User: What chemical problem does a binder face on the Arthrobacter antitoxin Xre/MbcA/ParS-like toxin-binding domain-containing protein?

Advisor: The site spans helices and loops that mix tryptophans with charged side chains and exposed backbone. A binder has to cover greasy rings while satisfying the polar groups beside them. All structures and binding outcomes here are computed, not measured.

User: The target sequence is: MKSGSARVTLEATAHPEAHSRSVRAACARWRAIELEFGLLSAAEVDLLLGPGWPPAGCLAAERRILGVATKAGRVLYPGFQFDREARTVRPVIAEVARISLSAGWKDRHILQWLCAPNGYLHGERPVDVLDDREHLLAAANADLEALW

The starting design, a 72-residue minibinder, is: MSERETFLRKMKAVIANNDDFDEAMALTRAFKEKAKTMSLEELKAYAKQQAEDYEANGNDEAAAGLREVLSQ

In silico complex, binder last:
């Protein structure tokens, strides 16, 4: 049973044919993210980080973490945003979000971008090079910035 | 703000709104590259072709989004 996938299904659009194909593609991507990194609830993020951190909702409002809304309206947070050993949020997430802010990219697309092979990173995924801040941000500026 | 700048801003937003991430990124990258050398009219023709391609591949919502910008 795909309980995690149901939680991360992107909101459906009204067009039946486009809805069915586009929704299936989006669901497959979110299932892959869930299987590799986990999708954390706000409560799970709060537990991971501990009482010294703002609640997950506050972190999301400040664009320090990115989430995807499920059909039921809950927000889930891919686990790669956190350093589980240090119990911290990776600051580069906020920097990528800031680059994308004026370009109209939604959290769900930024999160998928982080998980996709990227030519500016010689085929690496941004999520695999989160510690290479300079090259990661260069790739984000190349793909996600507002100016064309 | 020029007609070209307005068109590009609207087009970027509708391209990014496609729920199919691979399609959204592919067209974002392609459109950005075309914008370096194409006139506004060439970019409109390119967008019209992309709407036809989306429709042919079953993504009528993405096609409609492009066509809505083109109708302005």
């Amino acid at each position: 049973m795909k309980s995690g996938s149901a939680r991360v299904t992107l909101e459906a659009t009204a067009h039946p044919e486009a809805h069915s194909r586009s929704v299936r593609a989006a669901c497959a991507r979110w299932r892959a993210i869930e299987l590799e990194f986990g999708l954390l609830s706000a409560a799970e993020v709060d537990l991971l980080l501990g009482p010294g951190w703002p609640p997950a909702g506050c972190l999301a409002a400040e664009r320090r973490i990115l989430g995807v809304a499920t059909k039921a309206g809950r927000v889930l947070y891919p686990g790669f945003q956190f350093d589980r050993e240090a119990r911290t949020v990776r600051p580069v997430i906020a920097e990528v979000a800031r680059i994308s802010l004026s370009a109209g990219w939604k959290d769900r697309h930024i999160l998928q971008w982080l998980c996709a092979p990227n030519g500016y990173l010689h085929g690496e995924r941004p999520v695999d090079v989160l510690d290479d801040r300079e090259h990661l941000l260069a790739a984000a500026n190349a793909d996600l910035e507002a100016l064309w | 703000m020029s007609e070209r700048e307005t068109f590009l801003r609207k087009m970027k937003a509708v391209i990014a709104n496609n729920d199919d991430f691979d399609e959204a990124m592919a067209l974002t990258r392609a459109f950005k590259e075309k914008a370096k050398t194409m006139s506004l009219e060439e970019l409109k023709a390119y967008a019209k072709q992309q709407a036809e391609d989306y429709e042919a591949n079953g993504n009528d919502e993405a096609a409609a989004g492009l066509r809505e910008v083109l109708s302005q």

Call the best design so far the template, and compare each variant with it. What does K12Y do, in the binder's first helix?

Advisor: Predicted binding is essentially unchanged, so the template stays. The lysine lies against target A103, A146 and W148 and hydrogen-bonds to the A146 backbone. Tyrosine covers the same residues but bonds to the L147 backbone instead. Binder F31 and K32 lose W148 while R9 gains it, which suggests an even trade.

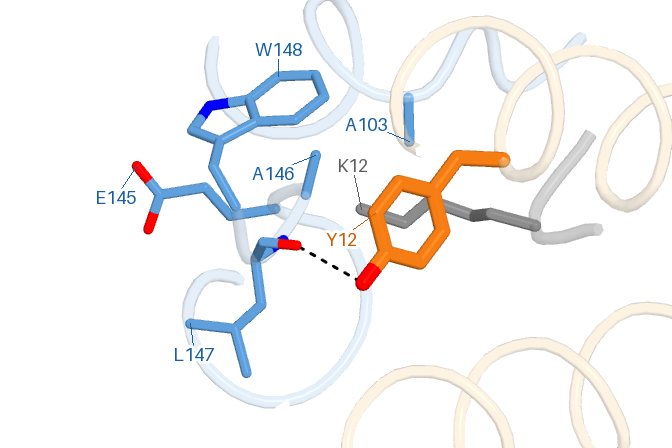
Binder K12Y near target A103, A146, L147 and W148, with the old side chain gray, the new one orange and target residues blue. These views use one predicted model apiece and draw its polar contacts as dashes; the text counts only contacts that most of the models share.

User: What about T28H, in the second helix?

Advisor: It is predicted to boost binding, and it enters the template. Threonine touches only target W105. With the pose shifted, histidine reaches both W105 and W148 and hydrogen-bonds to the D143 backbone. A flat ring with polar nitrogens plausibly suits a spot where tryptophans meet exposed backbone.

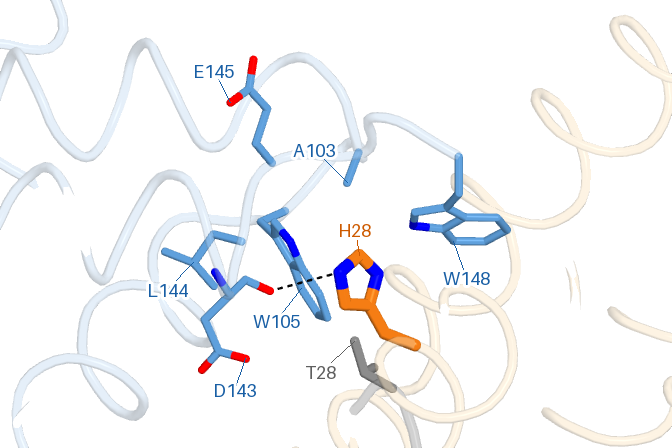
Binder T28H with target W105, D143 and W148.

User: And K12L?

Advisor: The predicted effect is neutral, and lysine stays. Leucine rests on target A103 and A146, giving up lysine's contact with W148 and its bonds to the A146 and W148 backbone. Binder K32 gains backbone bonds to target D143 and E145, which may compensate.

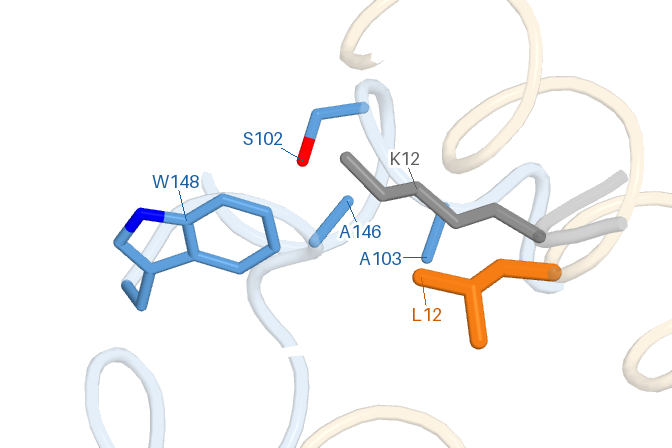
Binder K12L with target A103, A146 and W148.

User: How does R29L fare, in the binder's second helix?

Advisor: This change is predicted to destabilize the complex greatly, so it is dropped. The arginine forms a salt bridge with target D143. Leucine still touches that aspartate but offers no charge or hydrogen bond, probably leaving the carboxylate poorly satisfied.

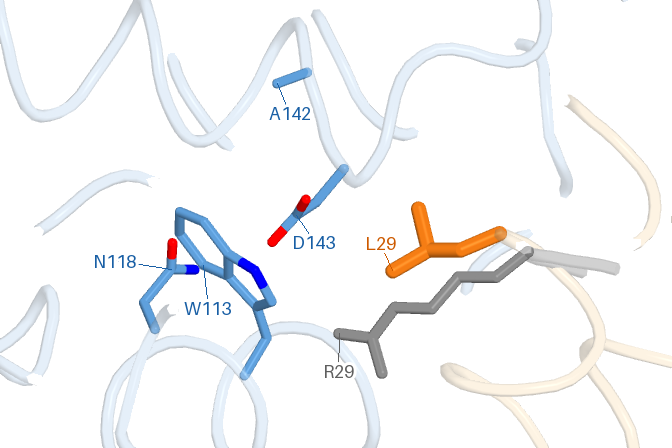
Binder R29L with target W113, N118 and D143.

User: What happens with F21N, near the start of that helix?

Advisor: It is predicted to diminish binding sharply, and phenylalanine stays. The ring nestles against target H109, Q112 and W113. Asparagine keeps H109 and Q112 but loses W113. A small polar amide is likely a poor replacement for that broad nonpolar surface.

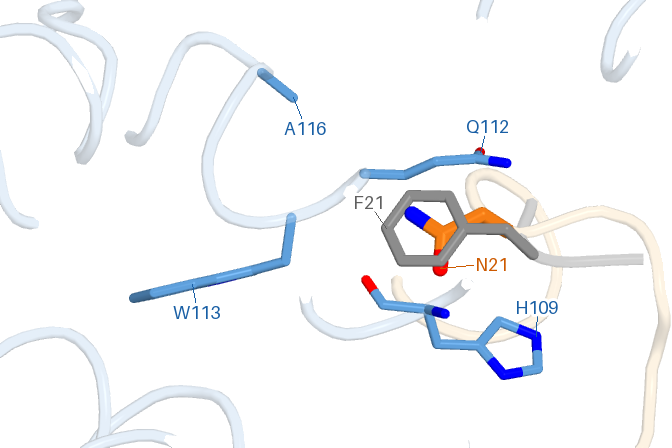
Binder F21N with target H109, Q112 and W113.

User: And E23R, two residues along?

Advisor: The variant is predicted to destabilize the complex and is set aside. Neither side chain makes a lasting contact with the target. Binder N59 loses target H19, but that also happens in the neutral K12L variant, so the contacts don't explain this result.

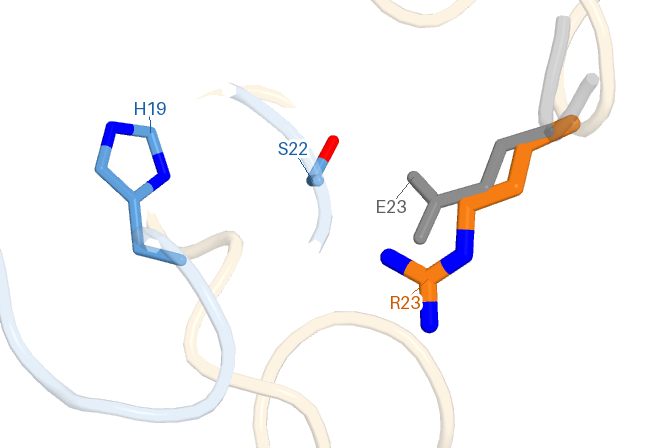
Binder E23R with target H19 and S22.

User: What does R29K do on the binder?

Advisor: It is predicted to diminish binding greatly, so arginine remains. Lysine keeps the salt bridge to target D143, yet binder H28 and K32 lose their bonds to the backbone of D143 and A142, respectively. Charge alone seems insufficient. Arginine's longer reach and flat guanidinium group may hold this region in register.

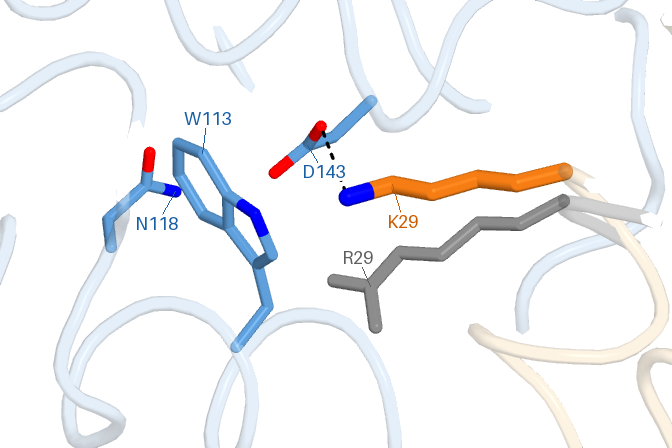
Binder R29K with target W113, N118 and D143.

User: What about A16T, late in the first helix?

Advisor: Threonine is predicted to stabilize the complex and joins H28 in the template. Alanine rests on target W105. Threonine keeps that contact, adds G104 and hydrogen-bonds to its backbone, while binder I15 picks up target W148. A side chain with both a methyl and a hydroxyl seems well matched to this loop.

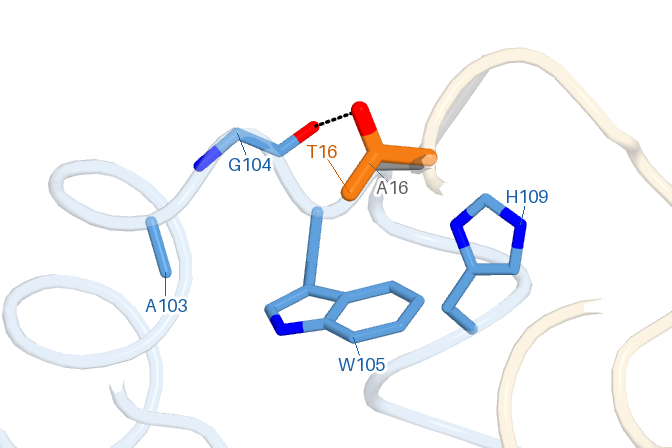
Binder A16T with target G104 and W105.

User: How does R29K behave with T16 present?

Advisor: Again it is predicted to destabilize the complex severely, and it is not kept. Lysine still pairs with target D143, but the pose shifts, and binder I15 loses target W148 while N17 loses its bond to K106. This supports the inference that arginine's shape matters along with its charge.

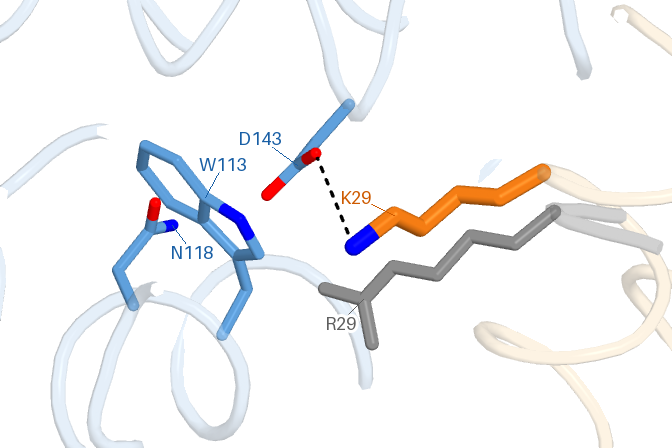
Binder R29K in the T16 template, with target W113, N118 and D143.

User: And F31H, in the second helix?

Advisor: The change is predicted to diminish binding steeply, so the template stands. Both rings touch target W148, but with histidine the pose moves, and binder K12 and T16 lose their backbone bonds to target A146 and G104. Histidine may be too polar for this face of the tryptophan.

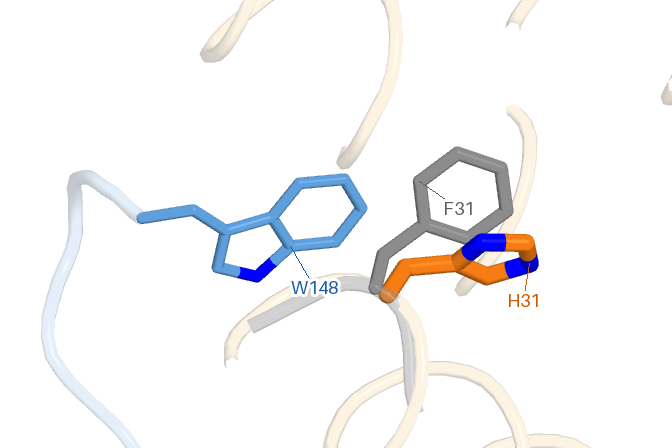
Binder F31H with target W148.

User: What comes of A24N, in the same helix?

Advisor: It is predicted to destabilize the complex greatly, and alanine stays. Either side chain only grazes target W105 and H109. However, binder T16 loses target G104 and N17 loses its bond to K106. The larger polar group may disturb how the binder sits against that loop, though its own contacts reveal little.

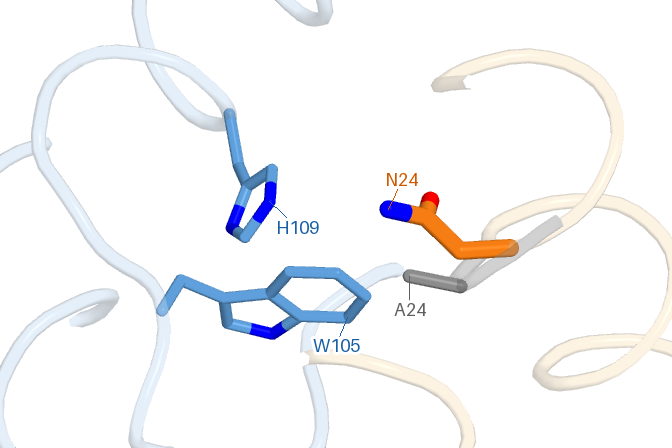
Binder A24N with target W105 and H109.

User: What about K12I?

Advisor: Binding is predicted to stay about level, and lysine is retained. Isoleucine keeps target W148 and adds A103, but cannot make lysine's bond to the A146 backbone. Binder T16 moves its hydrogen bond from target G104 to A103. Added nonpolar contact apparently offsets what is lost.

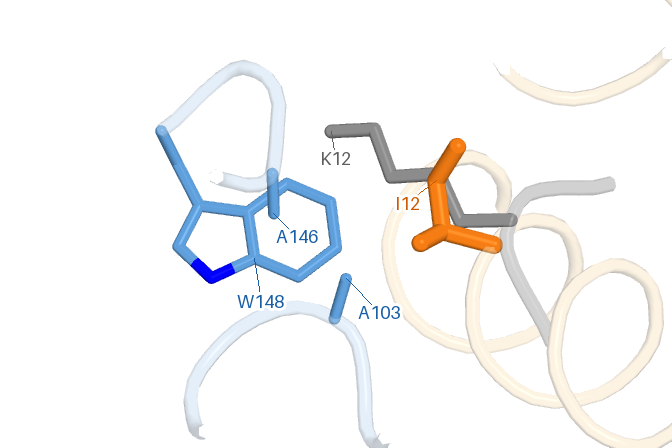
Binder K12I with target A103, A146 and W148.

User: And A24D?

Advisor: Aspartate is predicted to diminish binding heavily and is discarded. It loses alanine's light touch on target W105 and just brushes H109. The pose shifts, parting binder T16 from target G104 and N18 from H109. Together with A24N, this suggests little tolerance for larger polar groups here.

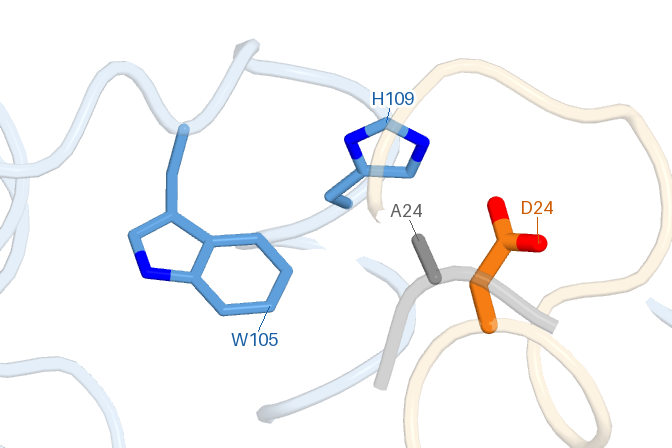
Binder A24D with target W105 and H109.

User: What does D20E do, in the loop between those helices?

Advisor: It leaves predicted binding much the same, so aspartate stays. Aspartate hydrogen-bonds to target S22, whereas the longer glutamate only skims the target's S22, A26 and R29. Binder H28 gains target A146. The serine bond seems to be dispensable or easily offset.

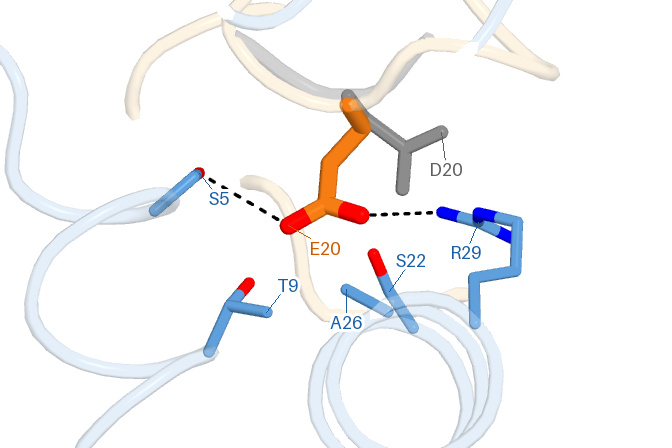
Binder D20E with target S22, A26 and R29.

User: How does K12Y fare now that the template carries H28 and T16?

Advisor: This time it is predicted to diminish binding, and it is dropped. As before, tyrosine covers target A103, A146, L147 and W148 and bonds to the L147 backbone in place of A146. But the pose shifts, binder L8 and I15 lose W148, and H28 loses its hydrogen bond to it. The bulky ring probably disrupts an arrangement that the starting design lacks.

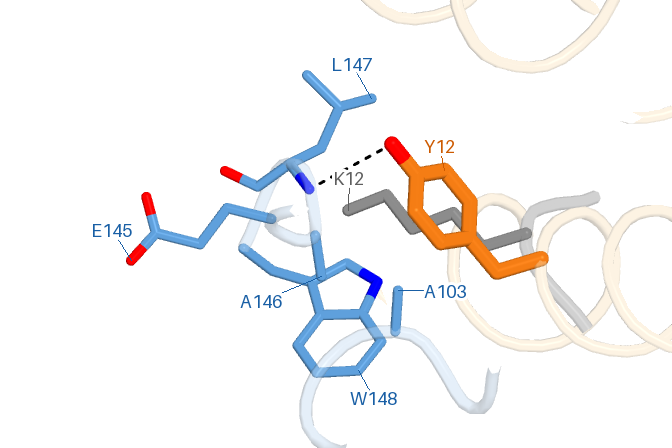
Binder K12Y in the H28 and T16 template, with target A103, A146, L147 and W148.

User: What about H28R?

Advisor: Arginine is predicted to destabilize the complex greatly, so histidine remains. It keeps target W105 and bonds to the backbone of A142, D143 and E145, but gives up histidine's packing and hydrogen bond with W148. The pose shifts, and binder K12 and T16 lose their bonds to target A146 and G104. Spanning both tryptophans appears to matter more than extra backbone bonds.

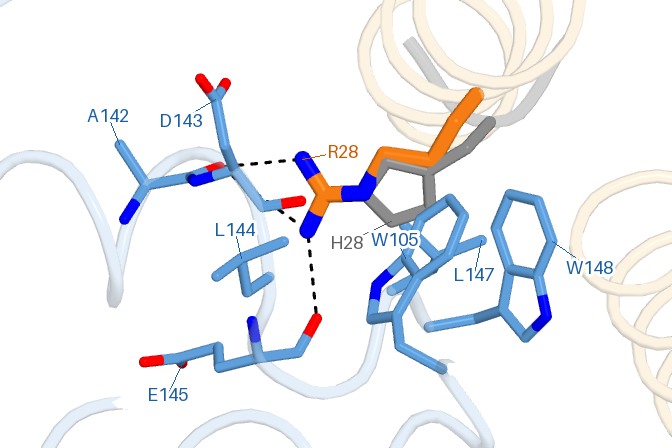
Binder H28R with target W105, A142, D143, E145 and W148.

User: And F31M?

Advisor: Methionine is predicted to boost binding and is carried into the template. Like phenylalanine, it lies against target W148. Binder I15 gains target W105, N57 gains a backbone bond to S22, and T16 trades its bond to G104 for one from its own backbone to K106. A flexible nonpolar chain may let the binder settle more snugly, which also fits the poor showing of polar histidine here.

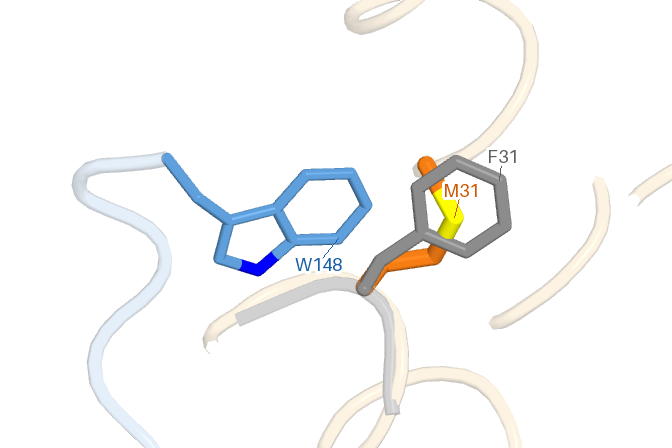
Binder F31M with target W148.

User: What does L8Y do, in the first helix?

Advisor: It is predicted to diminish binding sharply, and leucine stays. Leucine sits on target W148, whereas tyrosine lies against A146 and L147. In the shifted pose, binder K12 loses its packing on W148 and its bonds to the A146 and W148 backbone. The larger ring probably cannot fit leucine's place.

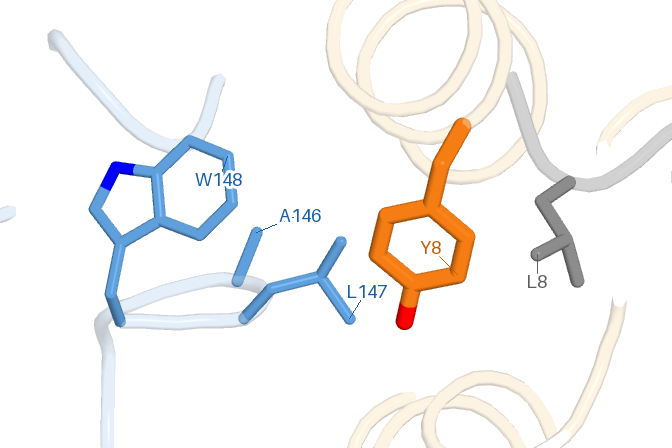
Binder L8Y with target A146, L147 and W148.

User: Which design comes out best overall?

Advisor: The one carrying T28H, A16T and F31M. It is predicted to bind far more strongly than the start, and its interface is modelled with confidence.

Its sequence is: MSERETFLRKMKAVITNNDDFDEAMALHRAMKEKAKTMSLEELKAYAKQQAEDYEANGNDEAAAGLREVLSQ

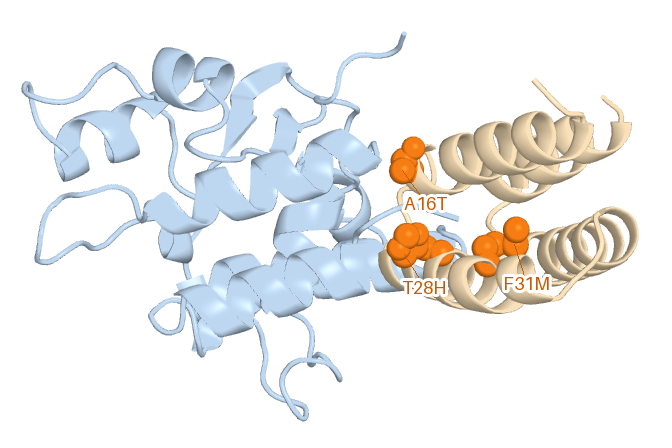
The final complex, with the target pale blue, the binder pale orange and the side chains that differ from the start as orange spheres.

User: So what does this target want from a binder?

Advisor: The predictions favor close packing around its tryptophans. Target W148 is surrounded by binder L8, M11, K12, I15, H28, M31 and K32. Leucine suits position 8, and flexible, nonpolar methionine suits 31. Histidine at 28 spans target W105 and W148 while bonding to nearby backbone, and threonine at 16 fits against G104 and W105. Position 21 favors a large nonpolar ring against target H109, Q112 and W113.

Among the polar contacts, the predictions favor arginine at binder 29 for target D143, with neither lysine nor leucine standing in. Binder D19 and D22 also pair with the target's R108 and R29, though no variant tests them. Position 12 tolerates leucine or isoleucine, and position 20 accepts glutamate.

The predictions argue against tyrosine at 8, or at 12 once H28 and T16 are present, and against asparagine at 21, arginine at 23 or 28, and histidine at 31. They also favor keeping alanine at 24, where asparagine and aspartate both fare badly despite hardly touching the target.